# A nanobody against a helix and strand of TrbC

The surface covered by this nanobody consisted of a helix and a neighbouring strand of TrbC, a type-F conjugative transfer pilin assembly protein from Orientia tsutsugamushi. All structures here, and all gains, losses or ties in binding, were computed rather than measured.

Target sequence: MVIRVMMLMVLLFVNNANAFFLDKQKTFIFVSFSMSDEALKSYFAESQKAGAQLVMRGLINNSFTQTKNKTMELGISFDIDPSLFEQYKIDVVPVIVIDDKKED

Starting nanobody, numbered sequentially: QVQLQESGGGLVQAGGSLRLSCAASGRTFSLEAMAWFRQTPGKEREFVAAIALDVPIRLYADSVKGRLTISRGNAKNTVSLQMNVLKPDDTAVYYCAATDDWGSERYDYWGQGTQVTVSS

Backbone model:
Amino acid sequence: MVIRVMMLMVLLFVNNANAFFLDKQKTFIFVSFSMSDEALKSYFAESQKAGAQLVMRGLINNSFTQTKNKTMELGISFDIDPSLFEQYKIDVVPVIVIDDKKED
Amino acid sequence: QVQLQESGGGLVQAGGSLRLSCAASGRTFSLEAMAWFRQTPGKEREFVAAIALDVPIRLYADSVKGRLTISRGNAKNTVSLQMNVLKPDDTAVYYCAATDDWGSERYDYWGQGTQVTVSS
């Protein structure tokens, strides 16, 4: 199902003289530690440029220590959020999702 | 020792938003993570979200479904929980917790809790 949104974007600090189009858009980049280190660094860099959120399903081997060490080694940041994987039906990575919010 | 103080709880209508805050004080230099849990009477305490303090990792429970966002506050050793599109089922006492060892899944330091009540 295609989710289509009419969103208003509020840029209050940019321009008070105009009616603003309020636009709520979230971009997620779904990845996994099974990907190469260079791929992860590249997607992280793209996430920073695009204002996107890098998202993982879980910890490396369910280990905070292993995940923390890998994170420091790569210099990346991300959210671990299995509910987002379920919401967008993410079965294979990498996937980029651009979600223009629209209430059903 | 570590002391945790929650704030920001209260009564809110369904569909509304609320922001909880938790400040850690005391011997905080060894803390690895801070987290939010919630509990309704007669049920087990439920993990909501955690944020690592020494690496940029956030962790969310499957049940939060993208409506809750944990973040660091402006002050050192402060975290907040932004709660959007609140539902009556979100009514609970919300506890801040902290740990020196995130991998152990044990949280040794707990706040007293702050009540969140969502009315229909």

The binder's CDR2 made most of the starting contacts. Binder P56, R58 and Y60 formed backbone hydrogen bonds with the target strand at F78 and I80, while D54 and V55 met the target helix around K68. From CDR3, W102 rested on target F64. Each step was compared with the reference, the best design up to that point.

## The strand edge and adjoining groove

Step 1 combined I57T and L59K, and the predicted hold on the target became far looser. Binder I57 had lain among target T67, T71, F78 and I80, and binder L59 against I80. The variant could not be placed reliably. Polar side chains probably suited this largely nonpolar surface poorly, although neither substitution was tested alone.

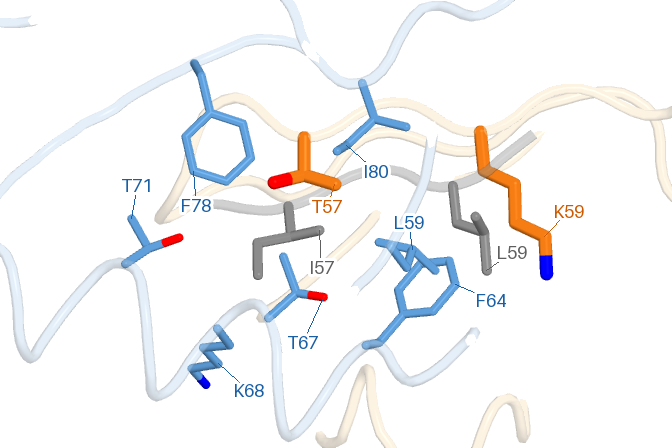
I57T and L59K near target F78 and I80, with old side chains gray, new ones orange and target residues blue. In every panel, a dashed line is a polar contact in that particular model; some don't hold up in repeat predictions, and the text doesn't count them.

With R58K in step 2, the binder was predicted to bind less tightly. The lysine kept the backbone hydrogen bonds and still touched target D79, but the salt bridge to D79 disappeared. Arginine's longer reach and broad guanidinium group apparently mattered beyond charge alone.

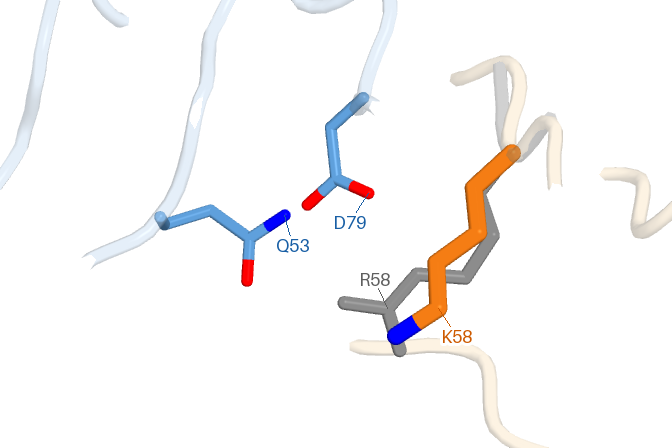
R58K beside target Q53 and D79.

When the binder carried P56G and I57S in step 3, its computed affinity fell. G56 only grazed target D79, and S57 exchanged isoleucine's packing for a hydrogen bond to the F78 backbone. The binder shifted, with its D101 replacing D54 as the partner of target K68. The new contacts seemingly did not repay the lost packing.

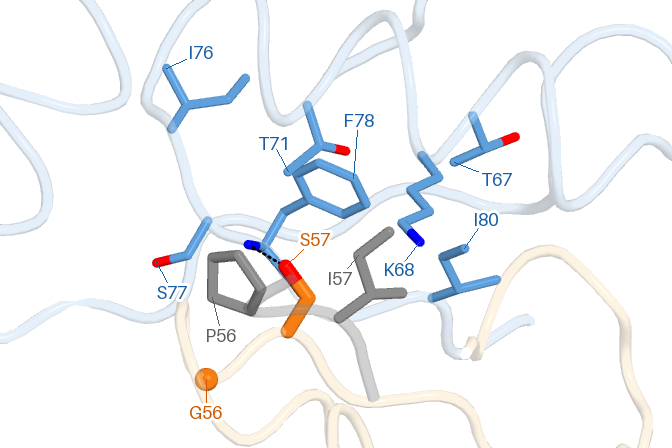
P56G and I57S near target T71, S77 and F78.

The I57Y variant of step 4 showed much poorer predicted binding. No dependable arrangement emerged, suggesting that the groove between helix and strand, which had accommodated isoleucine, could not accept a large, rigid ring.

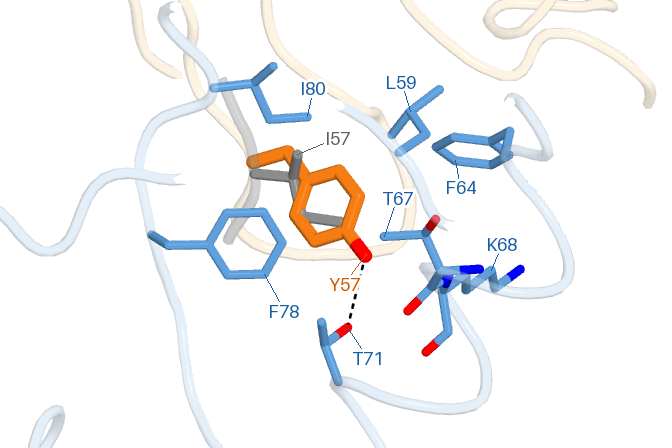
I57Y among target T67, T71, F78 and I80.

Step 5 paired I57Y with W102S, and the modelled hold was again far looser. Serine removed the indole that had covered target F64, and the binder's position was uncertain. Because I57Y alone had already done this much, the cost of losing tryptophan could not be judged.

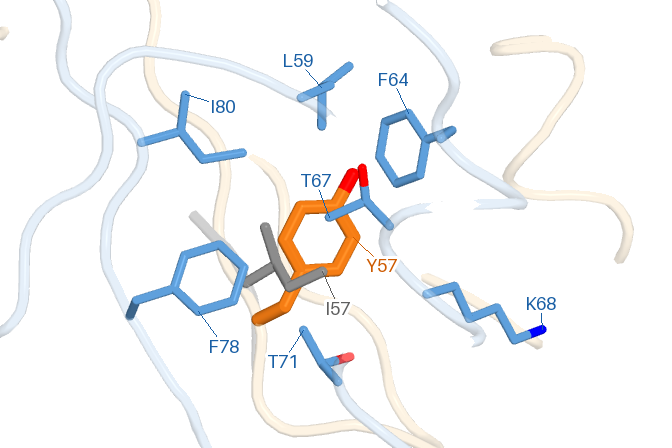
I57Y with target F64, T67, F78 and I80.

## The nonpolar patch around target I80

With I57L and L59Y in step 6, the binder was predicted to bind more tightly. L57 kept target T67, F78 and I80 while trading T71 for K68. Y59 reached beyond I80 to the target's L59 and F64, and binder P56 and K65 gained hydrogen bonds to target S77 and S83. Wider coverage of the patch plausibly helped, though the credit belonged to the pair. This design became the reference.

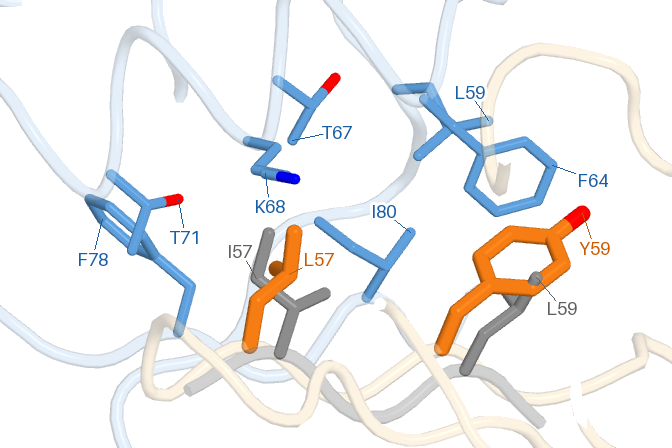
I57L and L59Y against target L59, F64, F78 and I80.

Once the binder carried P56G and L57M in step 7, its expected affinity dropped sharply. G56 lost its backbone bond to target F78, and M57 retained T67 and F78 but missed K68 and I80. The salt bridge from binder E32 to target K68 also vanished. Flexible methionine may have filled the groove less well than branched leucine.

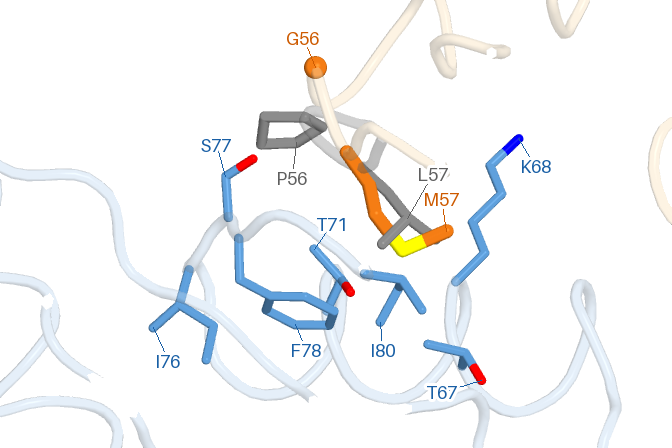
P56G and L57M near target K68, S77, F78 and I80.

The Y59E and E105L variant of step 8 showed far poorer computed binding. Both original residues had touched target F64, and their replacements gave no trustworthy model of the complex. A carboxylate on the nonpolar patch was a likely liability, but E105L may have contributed.

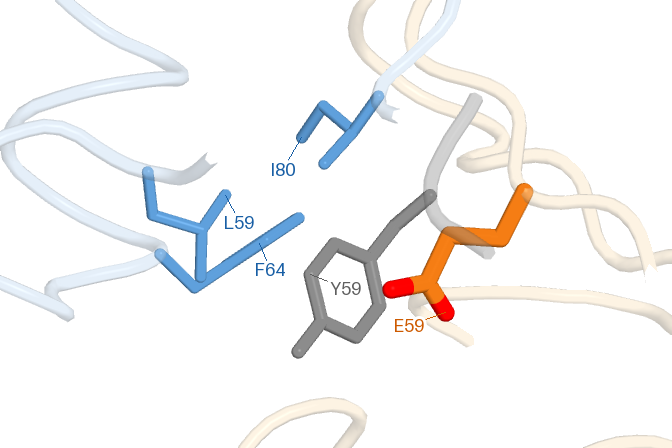
Y59E facing target L59, F64 and I80.

## The start of the target strand

Step 9 introduced E32D and P56G, and the predicted hold tightened. The shorter D32 preserved the salt bridge to target K68. G56 gave up proline's contacts with T71 and S77 but, unlike in steps 3 and 7, kept its backbone bond to F78. The contacts did not explain the gain, though glycine was evidently acceptable beside leucine. Both substitutions entered the reference.

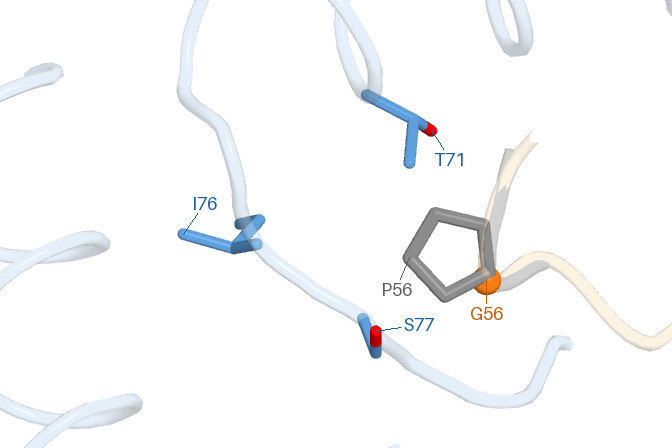
P56G beside target T71, I76 and S77.

With G56I and Y59F in step 10, the modelled binder bound far less tightly. I56 added contact with target S77 and kept the F78 bond, while F59 touched the same residues as tyrosine. The contacts left the loss unexplained; backbone strain from isoleucine or the missing hydroxyl were both possibilities.

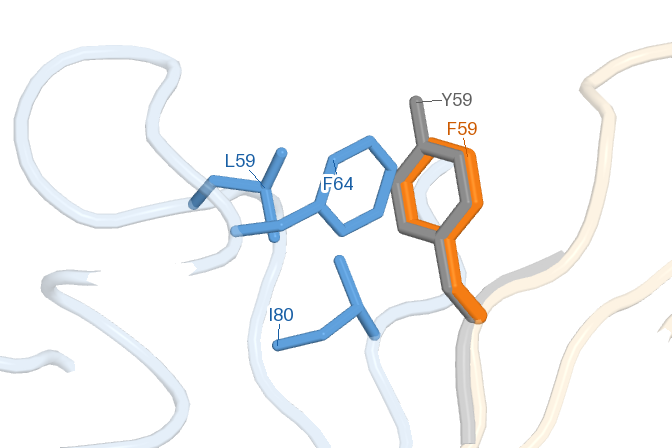
Y59F against target L59, F64 and I80.

## The helix face around target K68

When the binder carried A52Q and G103W in step 11, its predicted affinity fell steeply. A52 had sat against target K68, and G103 had brushed F64 and T65. The variant found no convincing position, perhaps because one or both larger side chains crowded the helix.

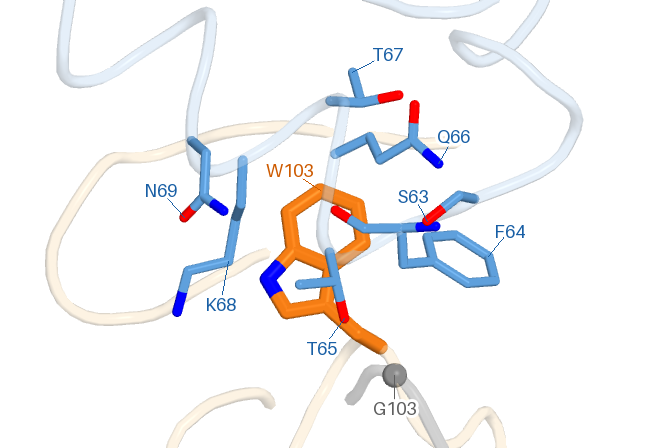
G103W, laid onto the earlier design's pose, near target F64, T65 and K68.

The A52L and V55I variant of step 12 showed much poorer expected binding. Binder A52 had met target K68, and V55 had covered K68, T71 and M72. With both enlarged, the complex could not be modelled with confidence, so extra hydrophobic bulk appeared unhelpful here.

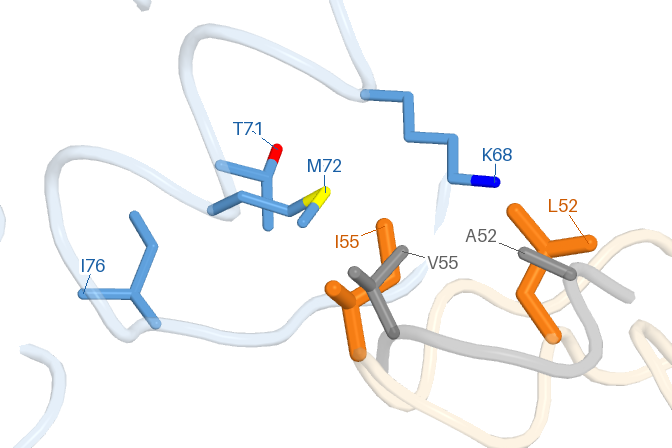
A52L and V55I beside target K68, T71 and M72.

Step 13 made A52Y alone, and the computed hold was far looser. The binder's placement again became unreliable. This isolated substitution supported the inference that position 52 had little room beside target K68.

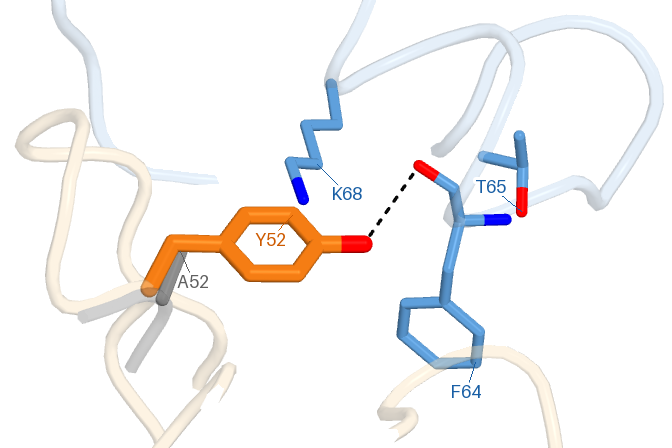
A52Y near target F64, T65 and K68.

With V55R in step 14, the binder was predicted to bind much less tightly. Arginine left valine's site on the helix to contact target G75 and hydrogen-bond to its backbone. The D54 salt bridge to target K68, the G56 bond to F78 and the L57 contact with T67 were lost. A long cation next to K68 probably displaced the loop.

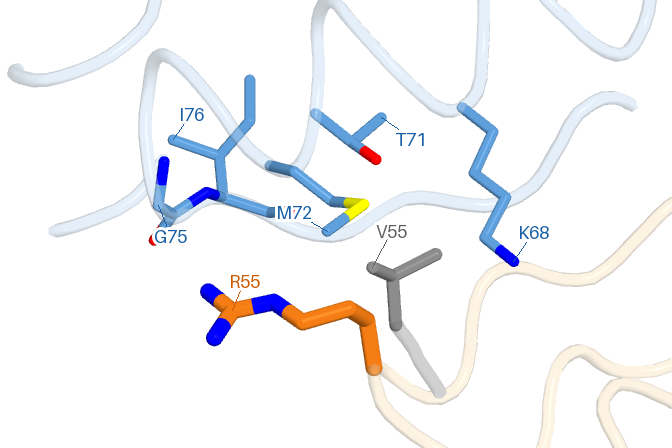
V55R near target K68, M72 and G75.

When the binder carried V55I and L57M in step 15, its modelled affinity fell markedly. I55 kept valine's partners, but M57 again missed target K68 and I80, and the bond from G56 to target F78 broke. The resemblance to step 7 cast suspicion on methionine without clearing I55.

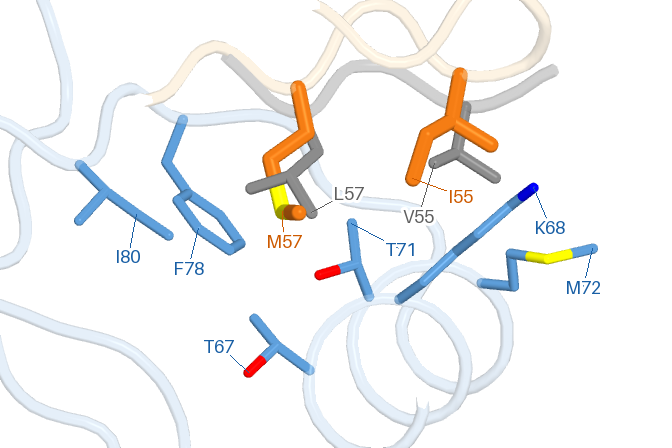
V55I and L57M among target T67, M72, F78 and I80.

## The flanks of the CDR2 contact

The G56S and Y59Q variant of step 16 showed far poorer predicted binding. G56 had bonded to the target strand and Y59 had covered the nonpolar patch; the variant had no reliable placement. Loss of the ring was a plausible cause, consistent with lysine and glutamate at 59, although each came with another substitution.

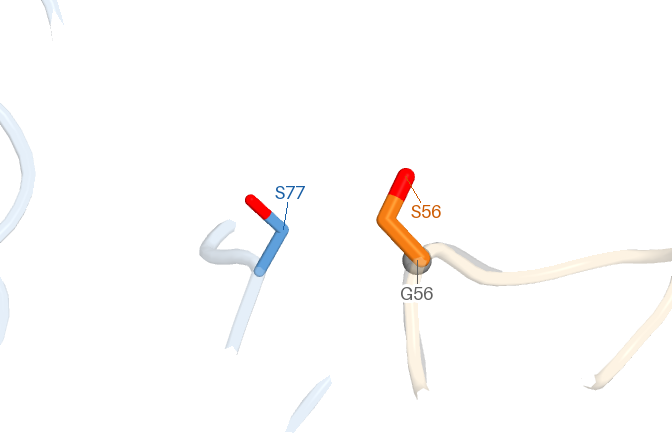
G56S beside target S77.

Step 17 made A52P, and the computed hold became tighter. Proline only grazed target K68, and binder L57 lost T67 and K68, so added contact could not explain the result. Unlike glutamine, leucine or tyrosine, proline was compact, and it may have stiffened CDR2 in a suitable shape. It was retained in the reference.

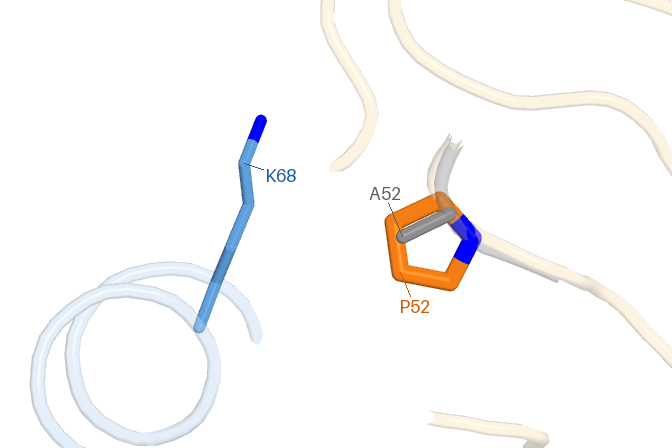
A52P beside target K68.

## What the TrbC surface asked of a binder

The best design carried E32D, A52P, P56G, I57L and L59Y, and was predicted to bind far better than the start, with a confidently modelled interface.

Final sequence: QVQLQESGGGLVQAGGSLRLSCAASGRTFSLDAMAWFRQTPGKEREFVAAIPLDVGLRYYADSVKGRLTISRGNAKNTVSLQMNVLKPDDTAVYYCAATDDWGSERYDYWGQGTQVTVSS

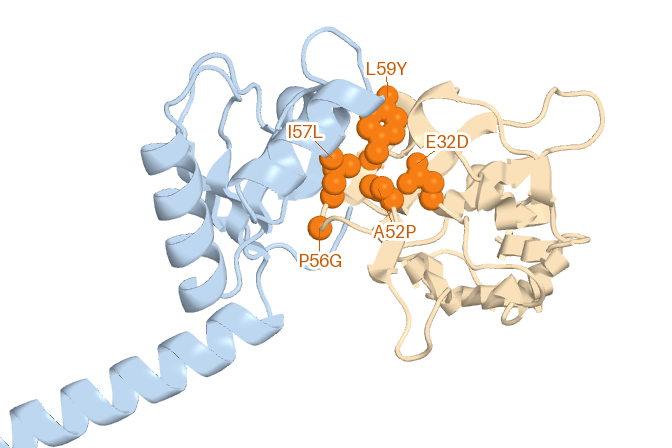
The final complex, with the target pale blue, the binder pale orange and side chains differing from the start as orange spheres.

The predictions favored backbone pairing of binder positions 56, 58 and 60 with target F78 and I80, supported by arginine at 58 for target D79. On the nonpolar surface they favored leucine at 57 together with tyrosine at 59, spanning target L59, F64, F78 and I80, with binder W102 also on F64. Along the helix, the preferred design had acidic residues at 32 and 54 for target K68, valine at 55, and compact residues at 52 and 56, namely proline and glycine.

Tyrosine at 52 or 57, arginine at 55 and lysine at 58 were each disfavored alone. Combined substitutions also cautioned, less firmly, against methionine or small polar residues at 57, lysine, glutamate or glutamine at 59, and other long side chains at 52.